A binding site that mixes aliphatic and aromatic side chains with carboxylates and exposed backbone poses a problem of compromise: a binder has to cover the nonpolar surface without stranding the polar groups that it takes out of water. Such a site is found on the DUF4440 domain-containing protein from Siphonobacter, and the binder considered here is a nanobody of 118 residues. All structures and outcomes described below are model predictions, and none comes from an experiment.

The target sequence, possibly one domain of the protein, is: MQVIEEILQHEERLRLAMIQSNVEMLDALVSDDVIVTDPAGYLLTKADDLAAHQSGQLRIESITPQEVKIKVLLETAIVFALMKLKVWVAEVAIEGLFRYTRVWHYSENRWQIVAAHISQAEEN

The starting nanobody is: QVQLVESGGGLVRPGGSLRLSCAASGSTISFMHMGWYRQAPGKQRELVARISRGGSTNYADSVKGRFTISRDNAKNAVYLQMNSLKPEDTAVYYCNAAISYDVYAEYWGQGTQVTVSS

The two are predicted to dock like this:
Amino acid sequence: MQVIEEILQHEERLRLAMIQSNVEMLDALVSDDVIVTDPAGYLLTKADDLAAHQSGQLRIESITPQEVKIKVLLETAIVFALMKLKVWVAEVAIEGLFRYTRVWHYSENRWQIVAAHISQAEEN
Amino acid sequence: QVQLVESGGGLVRPGGSLRLSCAASGSTISFMHMGWYRQAPGKQRELVARISRGGSTNYADSVKGRFTISRDNAKNAVYLQMNSLKPEDTAVYYCNAAISYDVYAEYWGQGTQVTVSS
Repeated sequence: MQVIEEILQHEERLRLAMIQSNVEMLDALVSDDVIVTDPAGYLLTKADDLAAHQSGQLRIESITPQEVKIKVLLETAIVFALMKLKVWVAEVAIEGLFRYTRVWHYSENRWQIVAAHISQAEEN
Repeated sequence: QVQLVESGGGLVRPGGSLRLSCAASGSTISFMHMGWYRQAPGKQRELVARISRGGSTNYADSVKGRFTISRDNAKNAVYLQMNSLKPEDTAVYYCNAAISYDVYAEYWGQGTQVTVSS
């Protein structure tokens, strides 16, 4: 229960950091060894993930949570988030529904994201 | 608005080579994943080769060692070098561009015919 509240707080910090392109906060929340599977199925590093925000290529207008489920296993928390996003990538506008699976791991007295998977979802 | 136009298809004998080109307009491809797909008559469209925005490549097993995908971001173009062509490579070849970050969108060309025949 306390862990779930901590993870929800971290998820909210992440959401705001993404909208604000707050690279300092993103750097703190994401492990140096993170592996992210992007919607196209490529494996990305932390540097790849941060570069989109650092370059200004990715501008997130809004992230609206639709569904959030959390599974806690000892020092690991797995978040399953269904999010509606409005985003600009360069001059291309994209709006849609996306499923995020994020793995948070507690070590060195903090929670960090160590793995993530992003997929496109469909609305009915 | 992203548009993709393929060229370089045609008729070639078995063992021959072709180079396909995909010219992109409406946006730079530097932040996009690019790929080549093909569809033979009566079959589903299948991945042939893809190249990430960072340059990492992936190939279908059936073309590995024979086909090479490359990108030239300065020219806003993607290429498929096809060597040692076989009759089973006969298909319409499509260029694909994907924006893939926290979100996803993709764009397709109209295709170019490749025919490998005696």

Numbering runs sequentially along each chain and follows no antibody scheme. At the outset, CDR3 supplies most of the contacts through I99 to A105, reaching both the target's nonpolar strand residues and the more polar stretch from D38 to A40. F31 of CDR1 rests on target V89 and A90, while H33, R50 and S52 gather around target Y42. Each step mutates the nanobody and is compared with the parent sequence, the best design up to that point.

The first step, D102->L in CDR3, is predicted to be neutral. The aspartate lies against target M18 and Y100, and the leucine against target M18 and I60, with both using their backbone to hydrogen-bond to target Y100. Nonpolar character alone seems to bring no net gain, although small shifts in neighbouring contacts complicate the comparison. The parent sequence is unchanged.

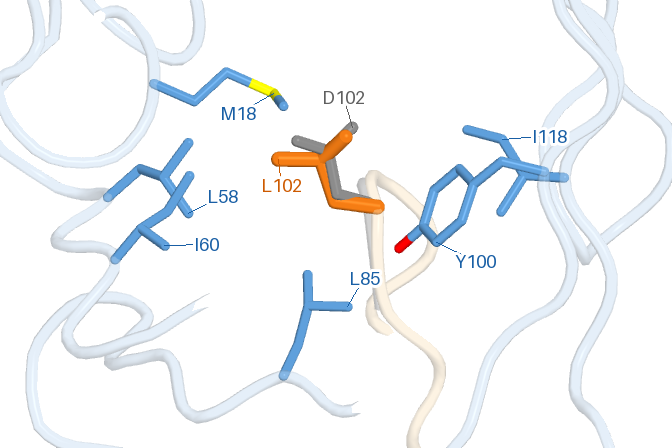
D102->L near target M18, I60 and Y100, with the old side chain in gray, the new one in orange and target residues in blue. The close-ups each come from a single predicted structure, whose polar contacts are dashed; some don't hold up in repeat predictions, and the text doesn't count them.

In CDR1, F31->Y is predicted to be tolerated, with no appreciable change. Either ring covers target V89 and A90, and the added hydroxyl finds no hydrogen-bonding partner on the target. Phenylalanine stays.

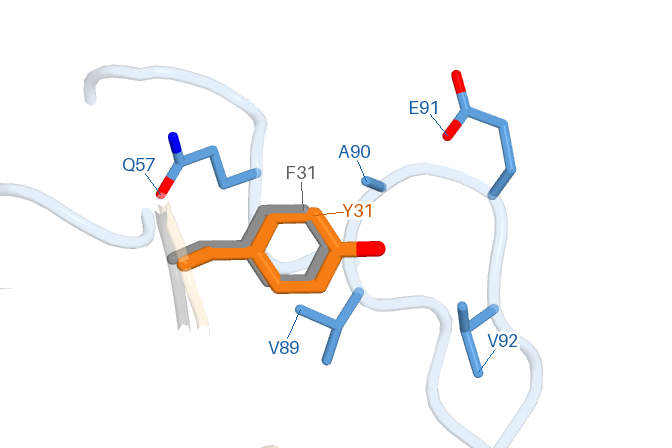
F31->Y beside target Q57, V89 and A90.

With R50->P in CDR2, predicted affinity is higher. The arginine hydrogen-bonds to the backbone of target A40 and leans on target Y42, whereas proline makes no lasting contact. Binder H33 also loses its hydrogen bond to target D38, while binder S100 settles against target A40. These contacts do not readily explain the gain, which may be indirect. P50 enters the parent sequence.

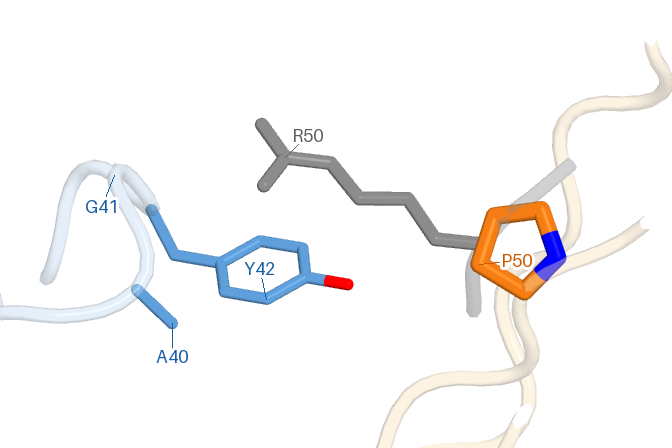
R50->P near target A40, G41 and Y42.

S27->F, in CDR1, is predicted to be severely damaging. The serine only grazes target E91 and V92, yet with phenylalanine the nanobody can no longer be placed with confidence. So slight a contact offers little explanation, though a bulky ring may disturb the loop or crowd the edge of the site. Serine is retained.

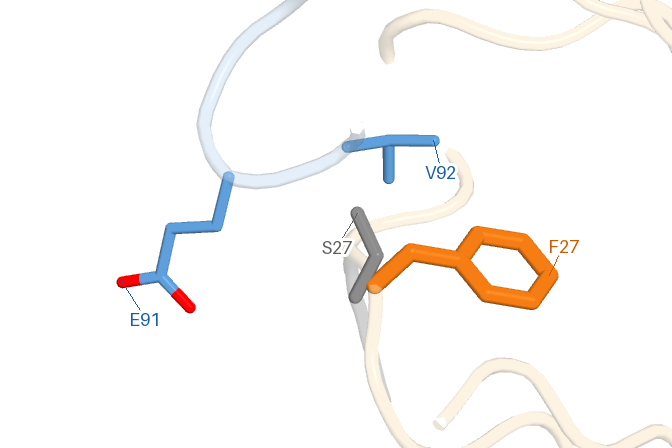
S27->F next to target E91 and V92.

The next step combines R53->Y/Y104->V, and predicted affinity is much lower. In the parent sequence, R53 of CDR2 merely brushes target D38 and L44, while Y104 of CDR3 covers target P39 and A40. The mutant has no reliable binding mode. Losing the ring over the target proline is a plausible cause, but the mutations cannot be separated, and both are discarded.

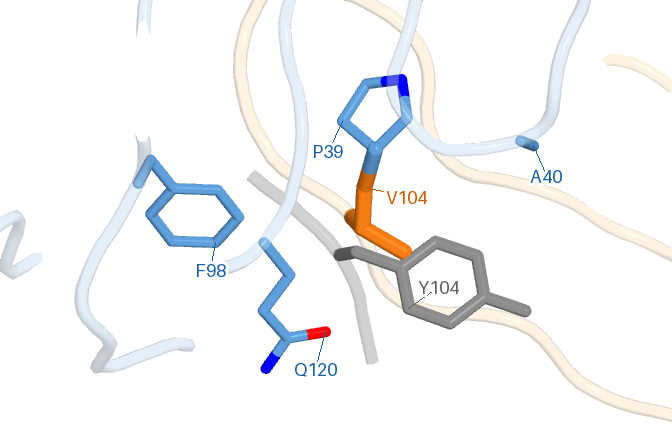
Y104->V with target P39, A40 and Q120.

D102->G is predicted to be neutral. In the current parent sequence the aspartate sits close to target D49, a pairing of like charges. Glycine removes that pairing and preserves the backbone hydrogen bond to target Y100, but binder F31 slips off target Q57 and binder S100 off target A40. Relief of the repulsion may be offset by these losses or by a more flexible loop. D102 remains.

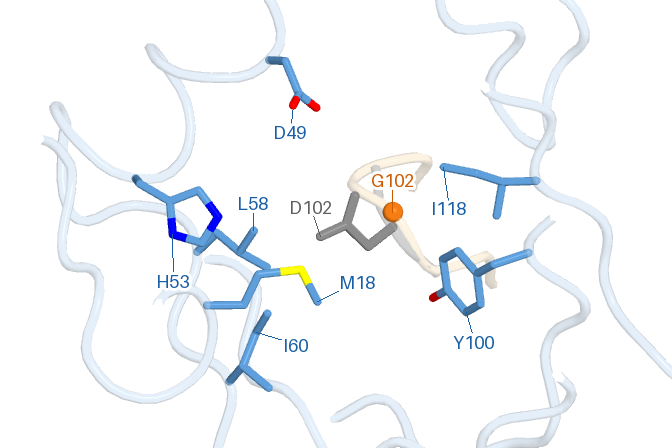
D102->G near target M18, D49 and Y100.

At the adjacent CDR3 position, Y101->S is predicted to be deleterious. The tyrosine spans target A52 and V89, linking a helix to a strand, while serine makes only glancing contact with target D38, P39 and I118. A short polar side chain presumably leaves that nonpolar surface uncovered, and the tyrosine is kept.

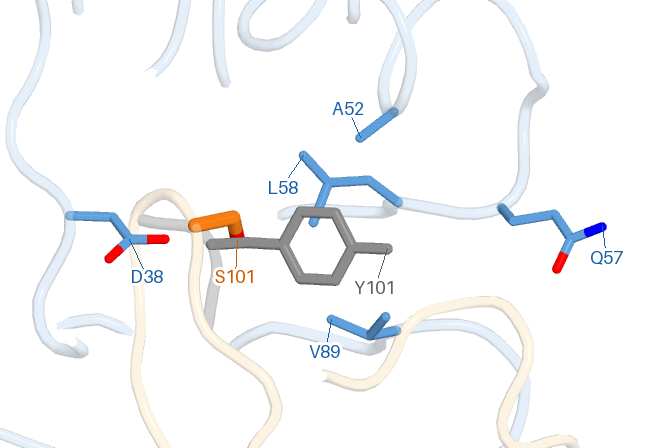
Y101->S among target D38, A52 and V89.

Predicted affinity falls steeply with H33->W. This CDR1 histidine lies against target Y42, and its replacement leaves no dependable model of the complex. Tryptophan offers more aromatic surface, but the space beside the target tyrosine may be too narrow for it. The parent sequence keeps H33.

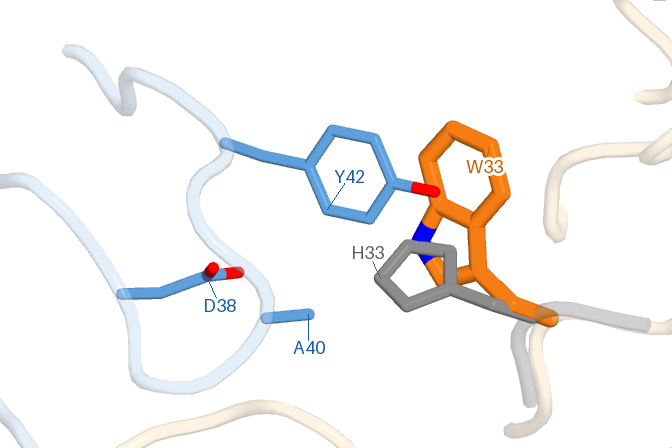
H33->W beside target D38, A40 and Y42.

S100->R, in CDR3, is predicted to be strongly deleterious. The serine hydrogen-bonds to target D38 and to the backbone of target A40, against which it also nestles. Arginine could in principle pair with the carboxylate, but no credible arrangement emerges. The position probably needs a short polar group, with fit counting for more than opposite charge. The mutation is dropped.

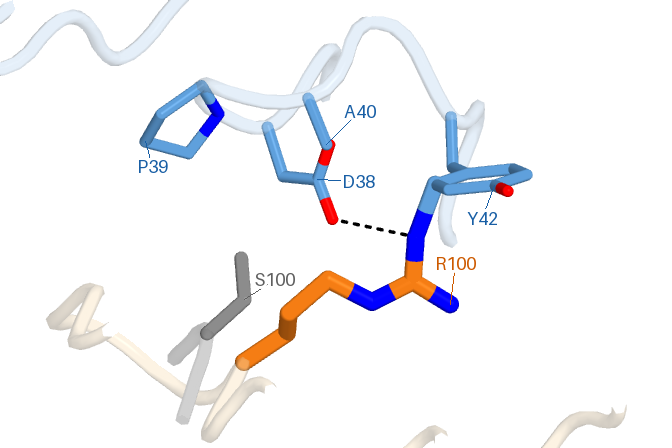
S100->R facing target D38, P39 and A40.

For Y101->N, predicted affinity is far lower. The parent tyrosine rests on target A52 and V89, whereas the asparagine variant cannot be positioned reliably. Together with the serine result, this suggests that a small polar group cannot stand in for the ring, which is again retained.

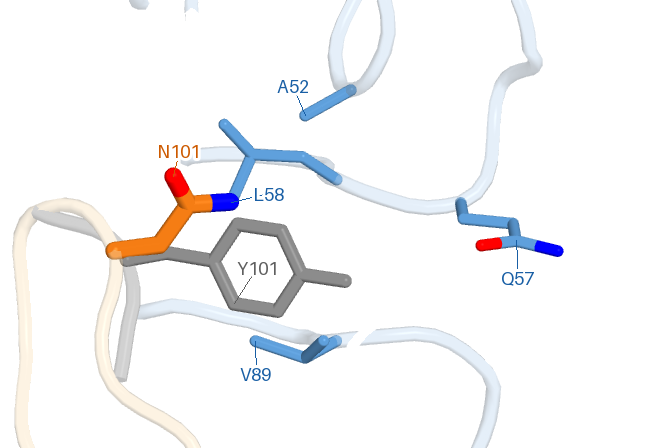
Y101->N near target A52, L58 and V89.

V103->F, also in CDR3, is predicted to be beneficial. Valine already occupies a hydrophobic pocket formed by target L85, V87, I94 and F98. Phenylalanine keeps these partners and extends to target L58 and V89, suggesting that the smaller residue leaves the pocket underfilled. The gain comes even though binder F31, I99 and S100 give up some packing. F103 is carried forward.

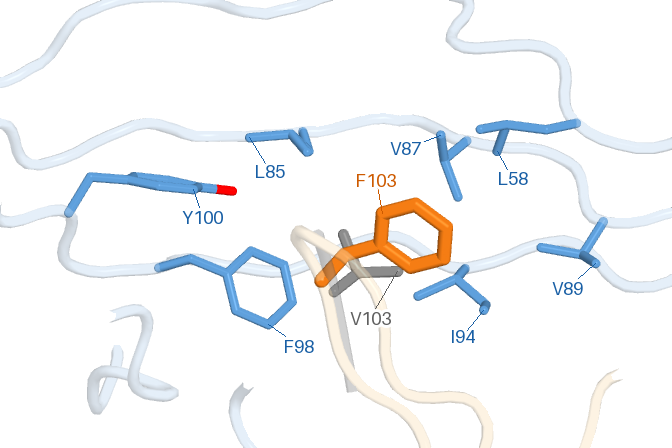
V103->F among target L58, L85, V87, V89, I94 and F98.

The paired mutations F31->W/D102->Y are predicted to be advantageous. In place of the phenylalanine on target V89 and A90, tryptophan covers target A52, Q57 and V89 and hydrogen-bonds to Q57. At position 102, tyrosine turns the like-charge encounter with target D49 into a hydrogen bond and packs against target M18, D49 and I118, while the backbone bond to target Y100 persists. Binder S27 also gains a hydrogen bond to the backbone of target A90. Both new rings combine a broad face with a donor, which plausibly suits this mixed surface, but neither can be credited alone. Both join the parent sequence.

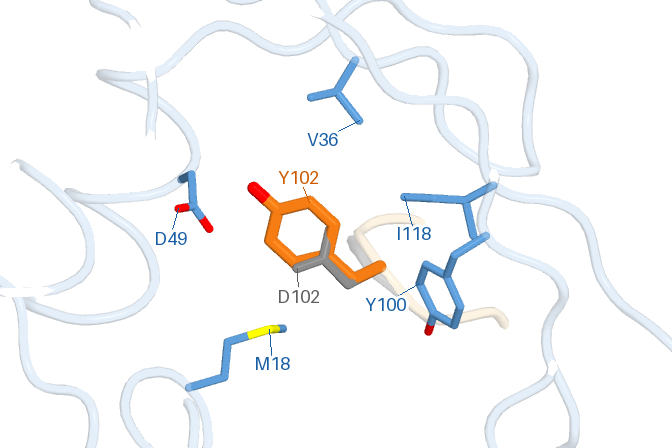
D102->Y with target M18, D49, Y100 and I118.

S100->Q is predicted to be highly damaging. The serine's hydrogen bonds to target D38 and the A40 backbone give way to a complex with no well-defined geometry. Glutamine is uncharged and can form such bonds, so length is the likelier fault, as with arginine. Serine stays.

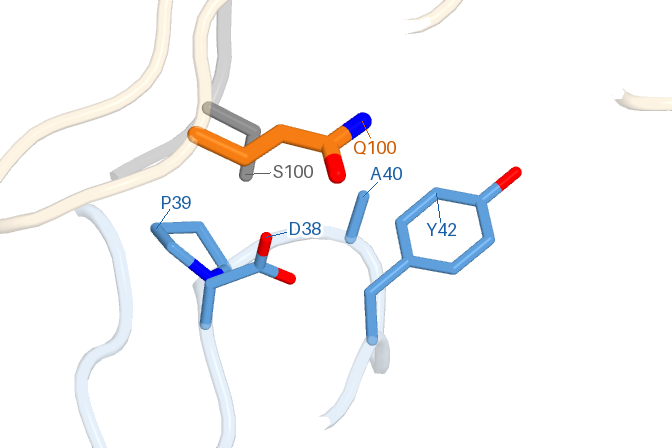
S100->Q facing target D38, P39 and A40.

For P50->R/E106->D, predicted affinity is about the same. The restored arginine returns to target Y42, which proline does not touch, and neither acidic residue at CDR3 position 106 engages the target steadily. The hydrogen bonds made by binder S27 and W31 are lost. Proline's earlier advantage is not evident here, perhaps because of the changed background or the accompanying mutation. Neither change is adopted.

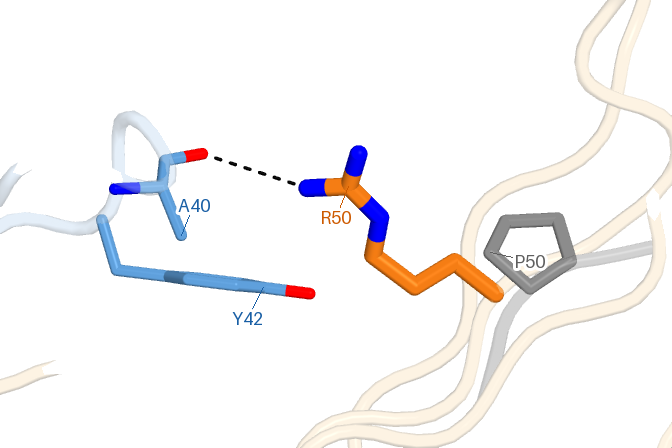
P50->R near target A40 and Y42.

The conservative mutation R53->K is predicted to be neutral. Arginine only skims target L44, lysine makes no persistent contact, and binder W31 picks up target L58. This CDR2 position appears peripheral enough to accept either basic residue, and R53 is left in place.

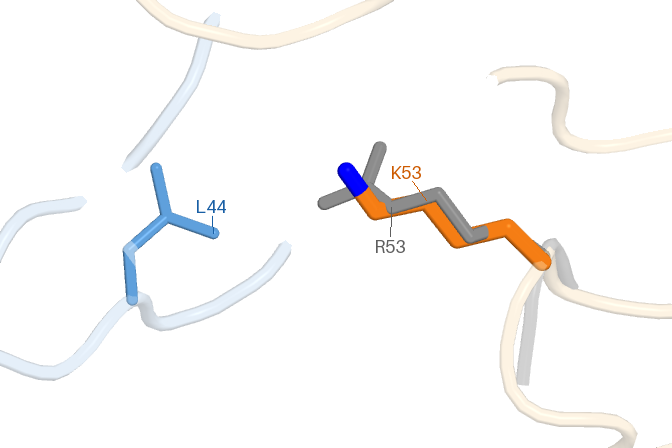
R53->K near target L44.

Under S100->K/Y101->N, predicted affinity drops sharply. The mutations remove the serine that bonds to target D38 and A40 along with the ring on target A52, and no trustworthy complex results. Asparagine was already predicted to be very damaging alone, so lysine's share is unknown. Both are set aside.

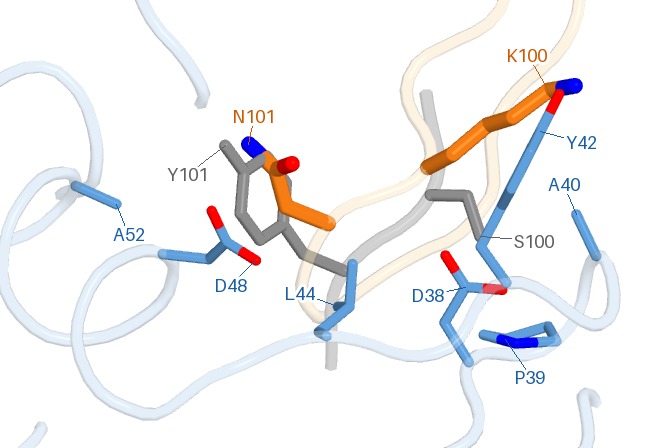
S100->K/Y101->N with target D38, A40 and A52.

S100->Y/Y102->W is predicted to be severely deleterious. It replaces both the serine bonded to target D38 and A40 and the tyrosine bonded to target D49, leaving the nanobody's placement uncertain. Bulk at position 100 could account for this by itself, so the step says little about tryptophan at 102. The parent sequence stands.

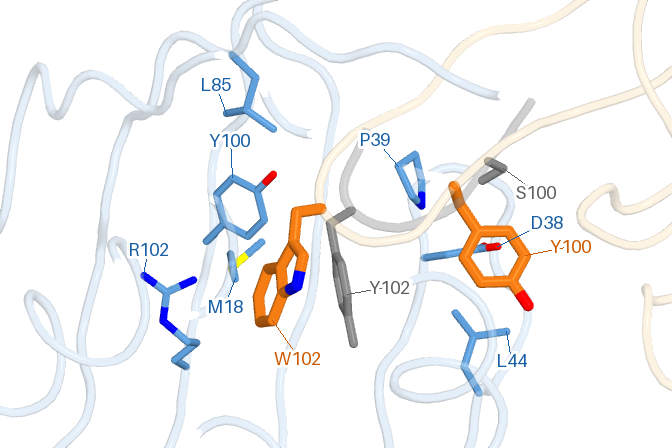
S100->Y/Y102->W with target M18, D38, P39 and Y100.

The best design overall carries F31->W/R50->P/D102->Y/V103->F. Its predicted affinity is much higher than that of the starting nanobody, although the modelled interface is only moderately confident.

Its sequence is: QVQLVESGGGLVRPGGSLRLSCAASGSTISWMHMGWYRQAPGKQRELVAPISRGGSTNYADSVKGRFTISRDNAKNAVYLQMNSLKPEDTAVYYCNAAISYYFYAEYWGQGTQVTVSS

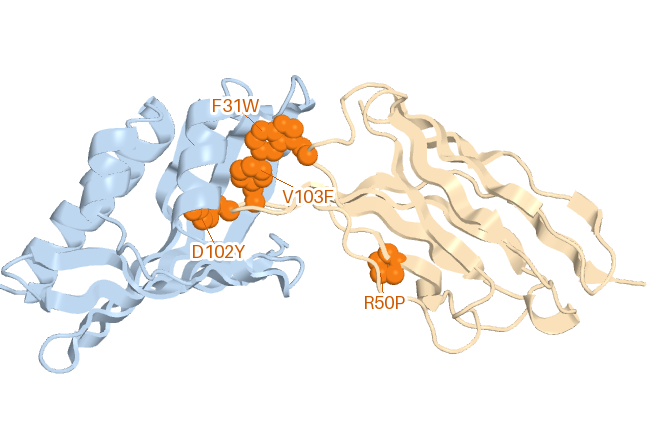
The final complex, with the target in pale blue, the binder in pale orange and side chains that differ from the start as orange spheres.

Taken together, the predictions favor a binder that engages this target mainly through CDR3. Phenylalanine at binder position 103 fills the pocket of target L58, L85, V87, V89, I94 and F98, with binder I99 and A105 adding cover over target I94. Position 100 favors a small serine that bonds to target D38 and the A40 backbone, and position 101 favors tyrosine against target A52. Position 102 accepts varied side chains while its backbone bonds to target Y100. Tyrosine there, donating to target D49, is favored jointly with tryptophan at 31, donating to target Q57. Binder Y104 over target P39 is worth preserving, though it is never tested alone, and proline at 50 helps in the background where it is introduced.

The predictions disfavor long or bulky side chains at binder position 100, small polar ones at 101, phenylalanine at 27 and tryptophan at 33. Added size appears useful where there is nonpolar space to fill, while the region around target D38, A40 and Y42 appears to call for a close fit from compact polar residues.